Researcher: A lysine on our target, the YwbE family protein, meets both chains of this antibody Fv.

Target: MNEGNNRVNIKVGLNVGVVLKHDQRSGKITRGIVKRILTNSSHHPHGIKVELENGQVGRVKEIHFGKTIRNSRN

Starting design: VH: EVQLLESGGGLVQPGGSLRLSCAASGFTEEPIEDSWVRQAPGKGLEWVSAITGNEGDAYYADSVKGRFTISRDNSKNTLYLQMNSLRDEDTAVYYCAKETYPEPFIPRIDWGQGTLVTVSS VL: DIQMTQSPSSLSASVGDRVTITCQASQDIDDDLNWYQQRPGKAPKLLIFEATSLETGVPSRFSGSGSGTDFTFTISSLQPEDIATYYCQQDWEYPETFGQGTKLEIK

This is the structural model for those sequences.
Amino acid sequence: MNEGNNRVNIKVGLNVGVVLKHDQRSGKITRGIVKRILTNSSHHPHGIKVELENGQVGRVKEIHFGKTIRNSRN
Amino acid sequence: EVQLLESGGGLVQPGGSLRLSCAASGFTEEPIEDSWVRQAPGKGLEWVSAITGNEGDAYYADSVKGRFTISRDNSKNTLYLQMNSLRDEDTAVYYCAKETYPEPFIPRIDWGQGTLVTVSS
Amino acid sequence: DIQMTQSPSSLSASVGDRVTITCQASQDIDDDLNWYQQRPGKAPKLLIFEATSLETGVPSRFSGSGSGTDFTFTISSLQPEDIATYYCQQDWEYPETFGQGTKLEIK
Repeated sequence: MNEGNNRVNIKVGLNVGVVLKHDQRSGKITRGIVKRILTNSSHHPHGIKVELENGQVGRVKEIHFGKTIRNSRN
Repeated sequence: EVQLLESGGGLVQPGGSLRLSCAASGFTEEPIEDSWVRQAPGKGLEWVSAITGNEGDAYYADSVKGRFTISRDNSKNTLYLQMNSLRDEDTAVYYCAKETYPEPFIPRIDWGQGTLVTVSS
Repeated sequence: DIQMTQSPSSLSASVGDRVTITCQASQDIDDDLNWYQQRPGKAPKLLIFEATSLETGVPSRFSGSGSGTDFTFTISSLQPEDIATYYCQQDWEYPETFGQGTKLEIK
């Protein structure tokens, strides 16, 4: 779950799951499309901050490519 | 070029209502967050409310939940704070603030001049 | 809610002094910390965002450091125009709480 911590992994148009500011306590993931990247540093331990196309802002926790990505814990 | 102008403050009795307005001009992009922050006379800053996202999701400090409503009218570039059931402890200068990213990665937060709300018998 | 504790509450210093203000968060907020300056009778002005980054146009005598829970704001050489109250603010979660402020005066 650290792919969203590195800015190089995140591009405009990518389908991502973010934690919004009001969800920091719950950790709920909100899915959306990256409109722009707001974090300057190349790495952030709690996720790169992005603006989604719907205007919401959050830190990336998941990266999704097209179809639903199933999470697996081994 | 960017200007935020608050209005609607004044003297009001406890239990009364006021509607604050924050007129915005000169912005080149939509803010990612609009906020109200207040400051009681001689005291520190207190976050009151914010509205975010294209659909206008609103958030409130516990001290004002159920009494205050933040809203905006994008056609008028105006942010509002409807304040109901006012109490003595709501006496403060109320500021609006808007966060944008006109330069990549660098937030800009613009503030109005503040409007005074006095709740007193 | 995340509580932000500033120290000291007030401070007197001479022009040219190094001034240090600390801010402690009640939980880990990473680098989601802002420093504001508020001159008497004026609205707050953002000086530092993300704990260490200077806002555009802010003089280089201002700096910030820290991450997690312990943060420091420094004025390397105090100028007369720096008379103000300084606030830290976390923007990790709502409500975006402020410290109680540090009033800075010239002696």

Modeller: That is K21. Target residues have no prefix, while H: and L: mark the heavy and light chains, each numbered sequentially. All structures and outcomes here are computed predictions, and real binding may differ.

Researcher: What about H:D57→I with L:W92→Y?

Modeller: H:D57 in CDR-H2 hydrogen-bonds to Q56. L:W92 in CDR-L3 lies against Q24 and H46, with a backbone hydrogen bond to Q24. The calculation strongly disfavors the pair and finds no reliable pose. Isoleucine cannot keep the Q56 bond, which may contribute.

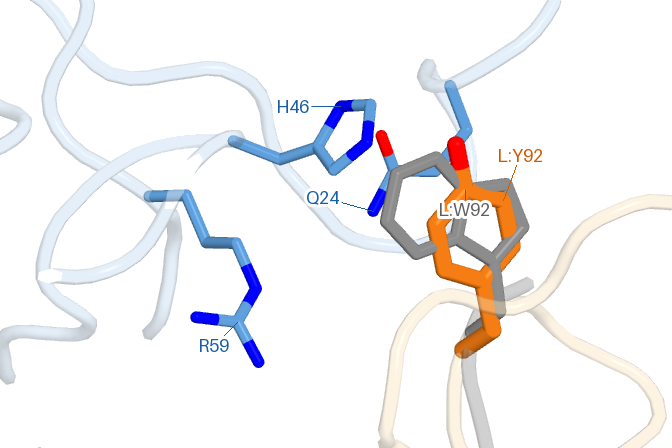
L:W92→Y near Q24, H46 and R59, with the old side chain gray, the new one orange and target residues blue. Only one of the repeated predictions is pictured each time, with dashes for its possible hydrogen bonds; the discussion ignores those that don't recur across predictions.

Researcher: And L:E96→D?

Modeller: This CDR-L3 glutamate rests against K21 and salt-bridges it. Shortening it is expected to make little difference. Aspartate keeps the bridge, while L:D91 gains one to K21 and H:E33 loses its own, so these acids can apparently cover for one another.

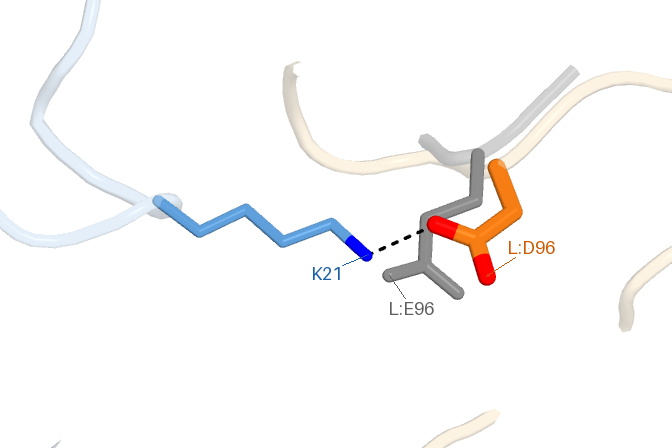
L:E96→D beside K21.

Researcher: How do H:E33→Y and L:D91→E fare?

Modeller: Both residues hold K21, H:E33 by a salt bridge from CDR-H1 and L:D91 by a backbone hydrogen bond from CDR-L3. The swaps are expected to hurt badly. No dependable complex emerges, perhaps because they remove a charge and add bulk around the lysine.

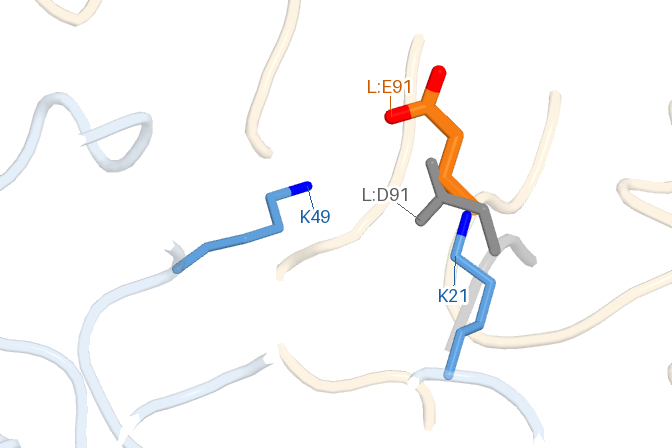
L:D91→E near K21 and K49.

Researcher: What of H:G53→L, H:N54→K and H:F105→V?

Modeller: In CDR-H2, H:G53 grazes N54, G55 and Q56, and H:N54 hydrogen-bonds to the backbone of E53 and N54. H:F105 in CDR-H3 covers I37 through N40. This variant is heavily disfavored and has no settled pose. Crowding at CDR-H2 is one possible cause.

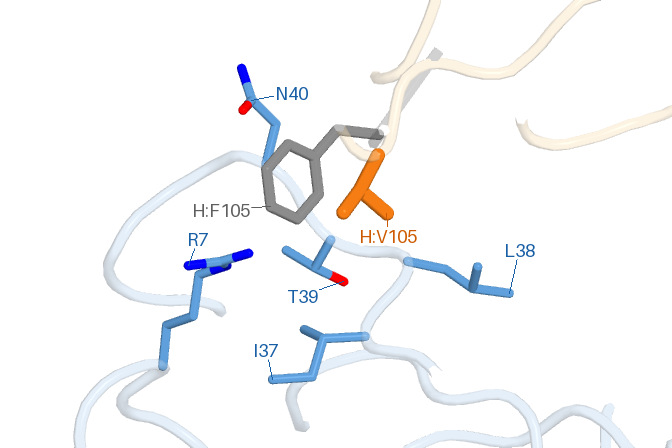
H:F105→V near R7 and I37 through N40.

Researcher: And H:F105→Y?

Modeller: That adds a hydroxyl to the ring covering I37 through N40. The calculation is indifferent. Tyrosine reaches R7 and leaves L38, possibly an even trade, and the framework salt bridge from L:D1 to R25 disappears.

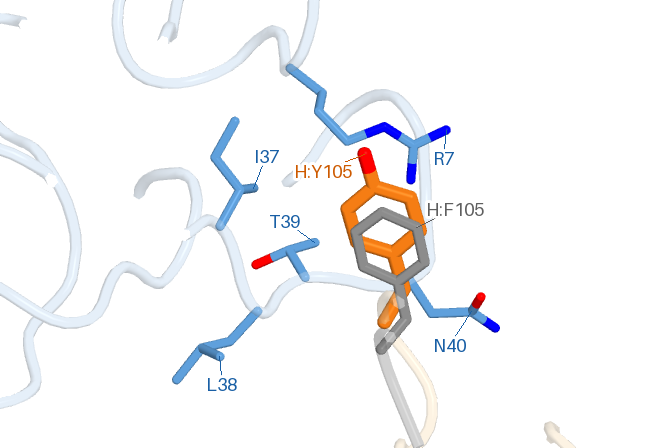
H:F105→Y near R7 and I37 through N40.

Researcher: What does L:Y94→A do?

Modeller: It removes a CDR-L3 ring lying against K21 and H22, and is expected neither to help nor hurt. Alanine only brushes K21, H:T52 gains a hydrogen bond to Q56, and L:D1 loses its bridge. The ring seems dispensable.

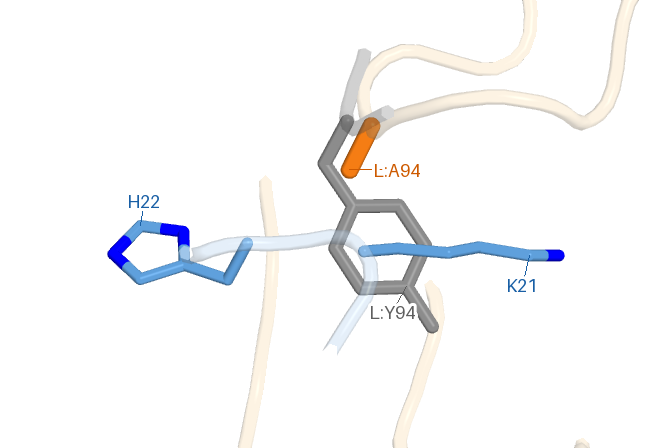
L:Y94→A beside K21 and H22.

Researcher: And L:D32→Q?

Modeller: L:D32 in CDR-L1 salt-bridges R59. The calculation disfavors the swap. Glutamine offers R59 just a hydrogen bond, and contacts with R36, R25 and Q24 drop away elsewhere. The arginine probably prefers a charged partner.

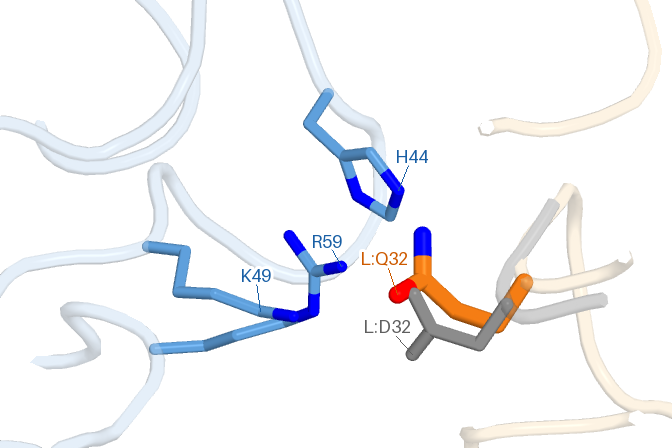
L:D32→Q near H44, K49 and R59.

Researcher: How about L:Y94→L?

Modeller: The running best is still the starting design, with this tyrosine against K21 and H22. Leucine is expected to help, and is carried forward. It touches both residues, while L:D91 trades its backbone bond to K21 for a salt bridge and L:E96 packs less closely. A smaller nonpolar side chain may fit better, though the contacts do not settle why.

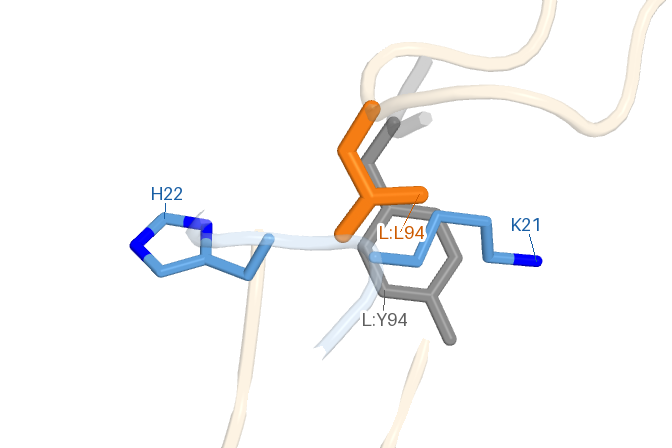
L:Y94→L beside K21 and H22.

Researcher: And L:E93→D?

Modeller: This CDR-L3 glutamate lies along Q24 and R25, salt-bridging the arginine. The swap is expected to hurt. Aspartate only skims K21, Q24 and R25, suggesting that the charge needs glutamate's reach.

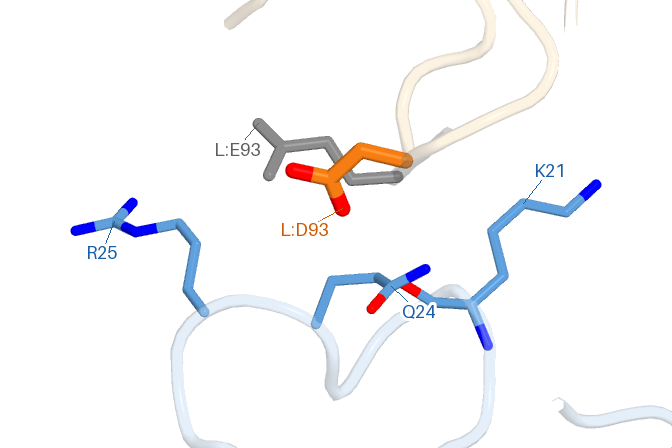
L:E93→D near K21, Q24 and R25.

Researcher: What about H:I32→Y, H:N54→S and L:A51→S?

Modeller: H:I32 in CDR-H1 leans on V57, H:N54 bonds to the backbone of E53 and N54, and L:A51 in CDR-L2 has no consistent contact. The set is strongly disfavored, with no trustworthy pose. Tyrosine may be too large or serine too short, but their effects cannot be separated.

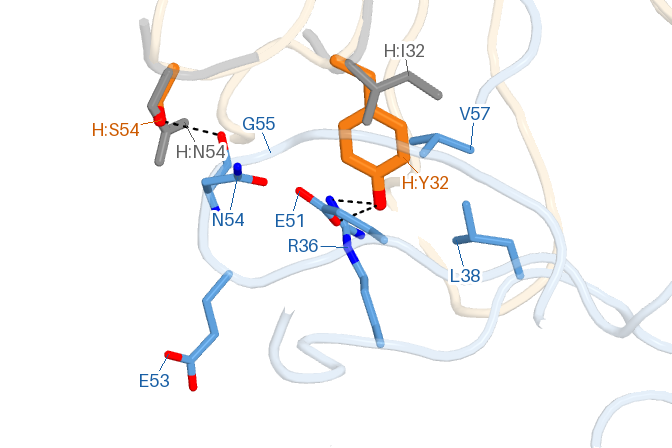
H:I32→Y and H:N54→S near E53, N54 and V57.

Researcher: And H:I32→V?

Modeller: This trims a carbon from the side chain against V57. No real change is expected, and isoleucine stays. Valine still reaches V57, so a compact nonpolar group seems sufficient.

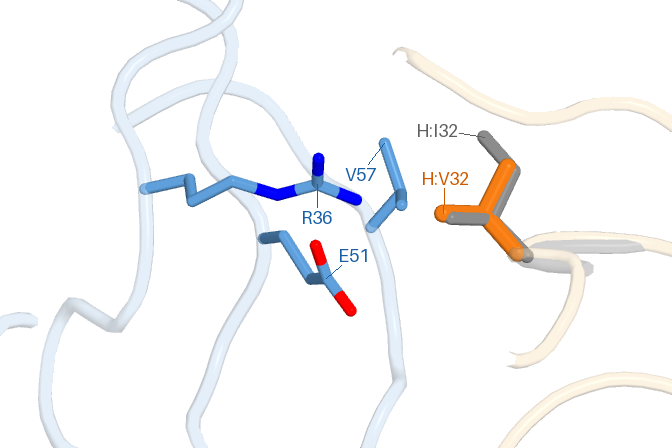
H:I32→V near R36, E51 and V57.

Researcher: How does H:G53→T fare?

Modeller: The glycine lightly touches N54, G55 and Q56. Threonine is expected to hurt severely. It merely grazes G55, so the contacts explain little. The loop may need the tight approach or backbone angles that glycine allows.

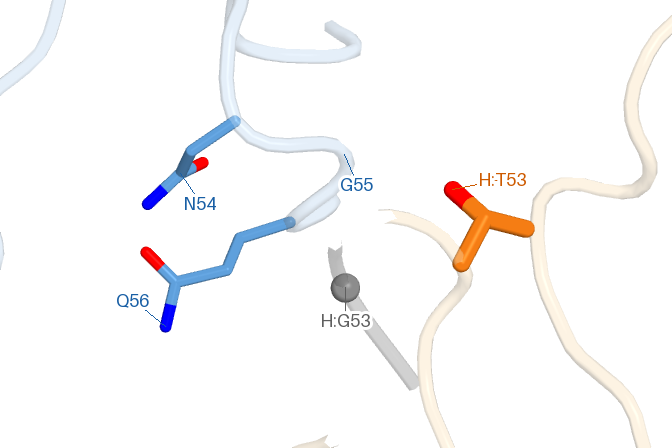
H:G53→T beside N54, G55 and Q56.

Researcher: What of H:F105→P with L:W92→Y?

Modeller: The phenylalanine covers I37 through N40, and the tryptophan meets Q24 and H46. The calculation favors this pair, which joins L:L94 in the running best. Proline rests on L38, while tyrosine keeps the backbone bond to Q24 and adds a further hydrogen bond to it.

Elsewhere, H:Y101 bonds to K49, H:E103 bridges to R36 and L:E50 to R59, although H:N54, L:D30 and L:D91 lose polar contacts. Smaller side chains may let the charged groups settle closer, but neither swap can take the credit alone.

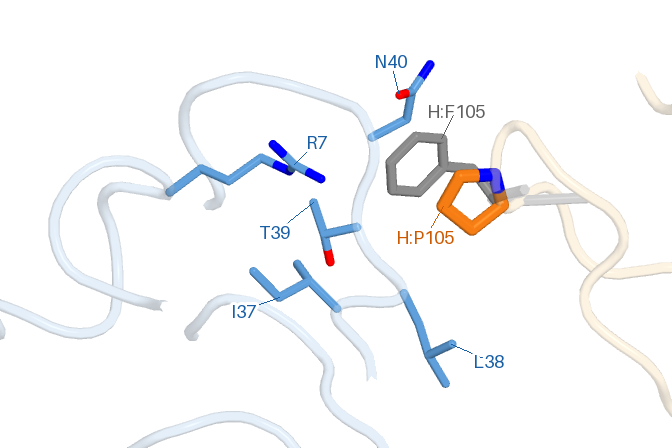
H:F105→P near R7 and I37 through N40.

Researcher: And H:P104→R with L:L94→G?

Modeller: H:P104 in CDR-H3 brushes N40, and L:L94 sits against K21 and H22. This variant is sharply disfavored and cannot be placed reliably. Both swaps could loosen their loops, and arginine brings positive charge to an already basic site.

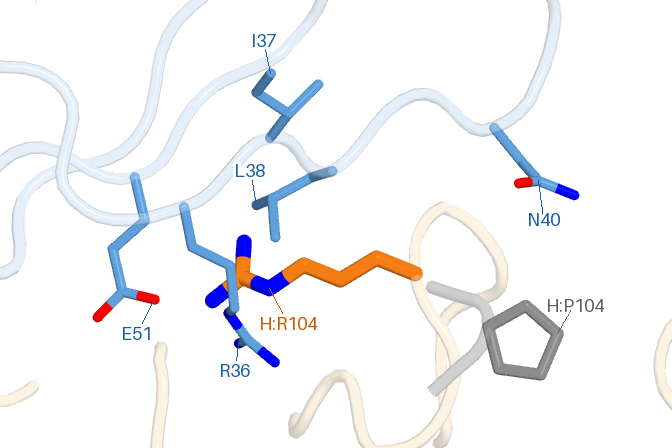
H:P104→R laid onto the earlier design's pose, near R36, N40 and E51.

Researcher: How about H:E33→G, H:D57→I and L:D91→A?

Modeller: H:E33 salt-bridges K21, H:D57 bonds to Q56, and L:D91 now just skims K21. Together the swaps are expected to hurt greatly. No convincing pose remains, plausibly because so much negative charge is removed opposite a basic surface.

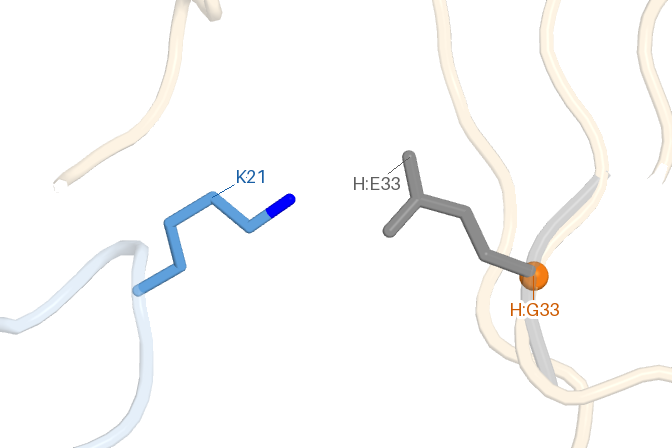
H:E33→G laid onto the earlier design's pose, beside K21.

Researcher: And H:G53→D, H:P105→L and L:D30→E?

Modeller: The glycine grazes N54 through Q56, the proline rests on L38, and L:D30 in CDR-L1 hydrogen-bonds to H46. The calculation strongly disfavors them, leaving the pose uncertain. Given the threonine result, losing the glycine could be enough.

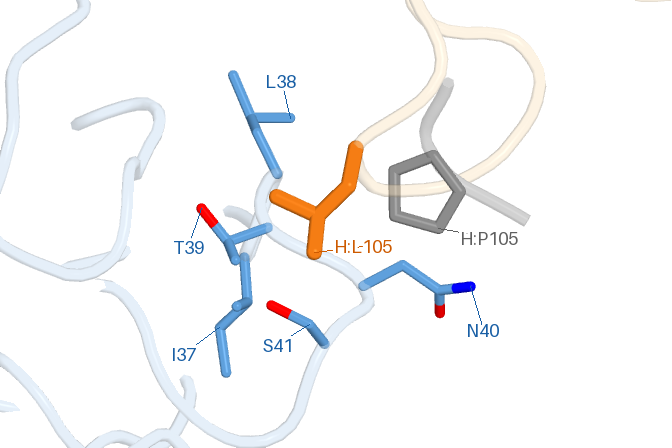
H:P105→L laid onto the earlier design's pose, near I37 through S41.

Researcher: What about H:E29→Y, H:I106→T and L:L94→Y?

Modeller: H:E29 in CDR-H1 salt-bridges R36, H:I106 in CDR-H3 has no lasting contact, and L:L94 meets K21 and H22. The combination is expected to help and becomes the running best.

H:Y29 hardly reaches R36, H:T106 still has no steady partner, and L:Y94 lies against K21 and H22. H:N54 regains a bond to the backbone of N54 and L:E96 nestles against K21 again, while H:T52 loses its bond to Q56. H:E103 may make the old R36 bridge redundant, but the source of the gain is unclear.

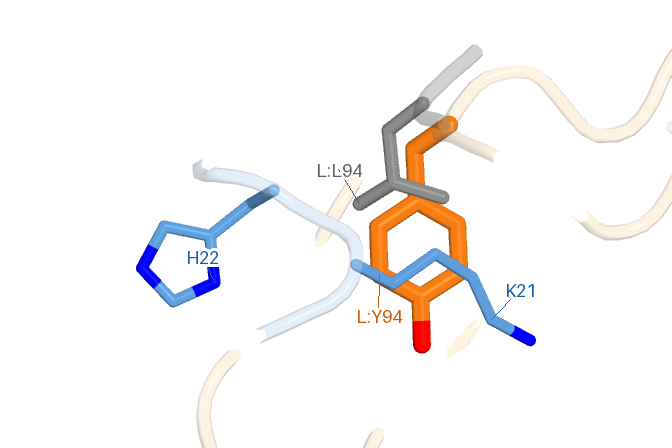
L:L94→Y beside K21 and H22.

Researcher: Which design is best overall?

Modeller: That one, and the calculation favors it far above the start. It carries H:E29→Y, H:F105→P, H:I106→T and L:W92→Y, with L:Y94 restored.

Final design: VH: EVQLLESGGGLVQPGGSLRLSCAASGFTYEPIEDSWVRQAPGKGLEWVSAITGNEGDAYYADSVKGRFTISRDNSKNTLYLQMNSLRDEDTAVYYCAKETYPEPPTPRIDWGQGTLVTVSS VL: DIQMTQSPSSLSASVGDRVTITCQASQDIDDDLNWYQQRPGKAPKLLIFEATSLETGVPSRFSGSGSGTDFTFTISSLQPEDIATYYCQQDYEYPETFGQGTKLEIK

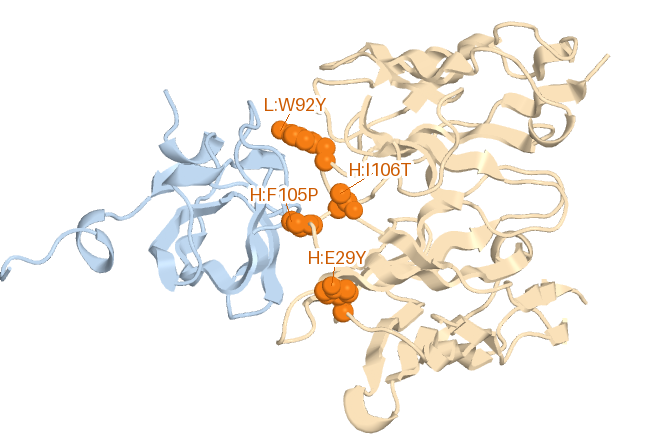
The whole final complex, target pale blue and binder pale orange, with side chains that differ from the start as orange spheres.

Researcher: So what does this target want from a binder?

Modeller: The predictions favor acids facing its basic residues: H:E33 and L:E96 at K21, L:E93 at R25, H:E103 at R36, and L:D31, L:D32 and L:E50 at R59. Around them, the favored design has a compact nonpolar H:I32 on V57, hydrogen bonding from H:N54 and H:D57, and the pairing of H:P105 on L38 and N40 with L:Y92 on Q24. The L:Y94 position is tolerant, with leucine favored as a lone swap.

The clearest things to avoid are a side chain at H:G53, a shorter acid at L:E93 and loss of charge at L:D32. Stripping acids from around K21 also looks unfavorable, though that evidence comes only from combined swaps.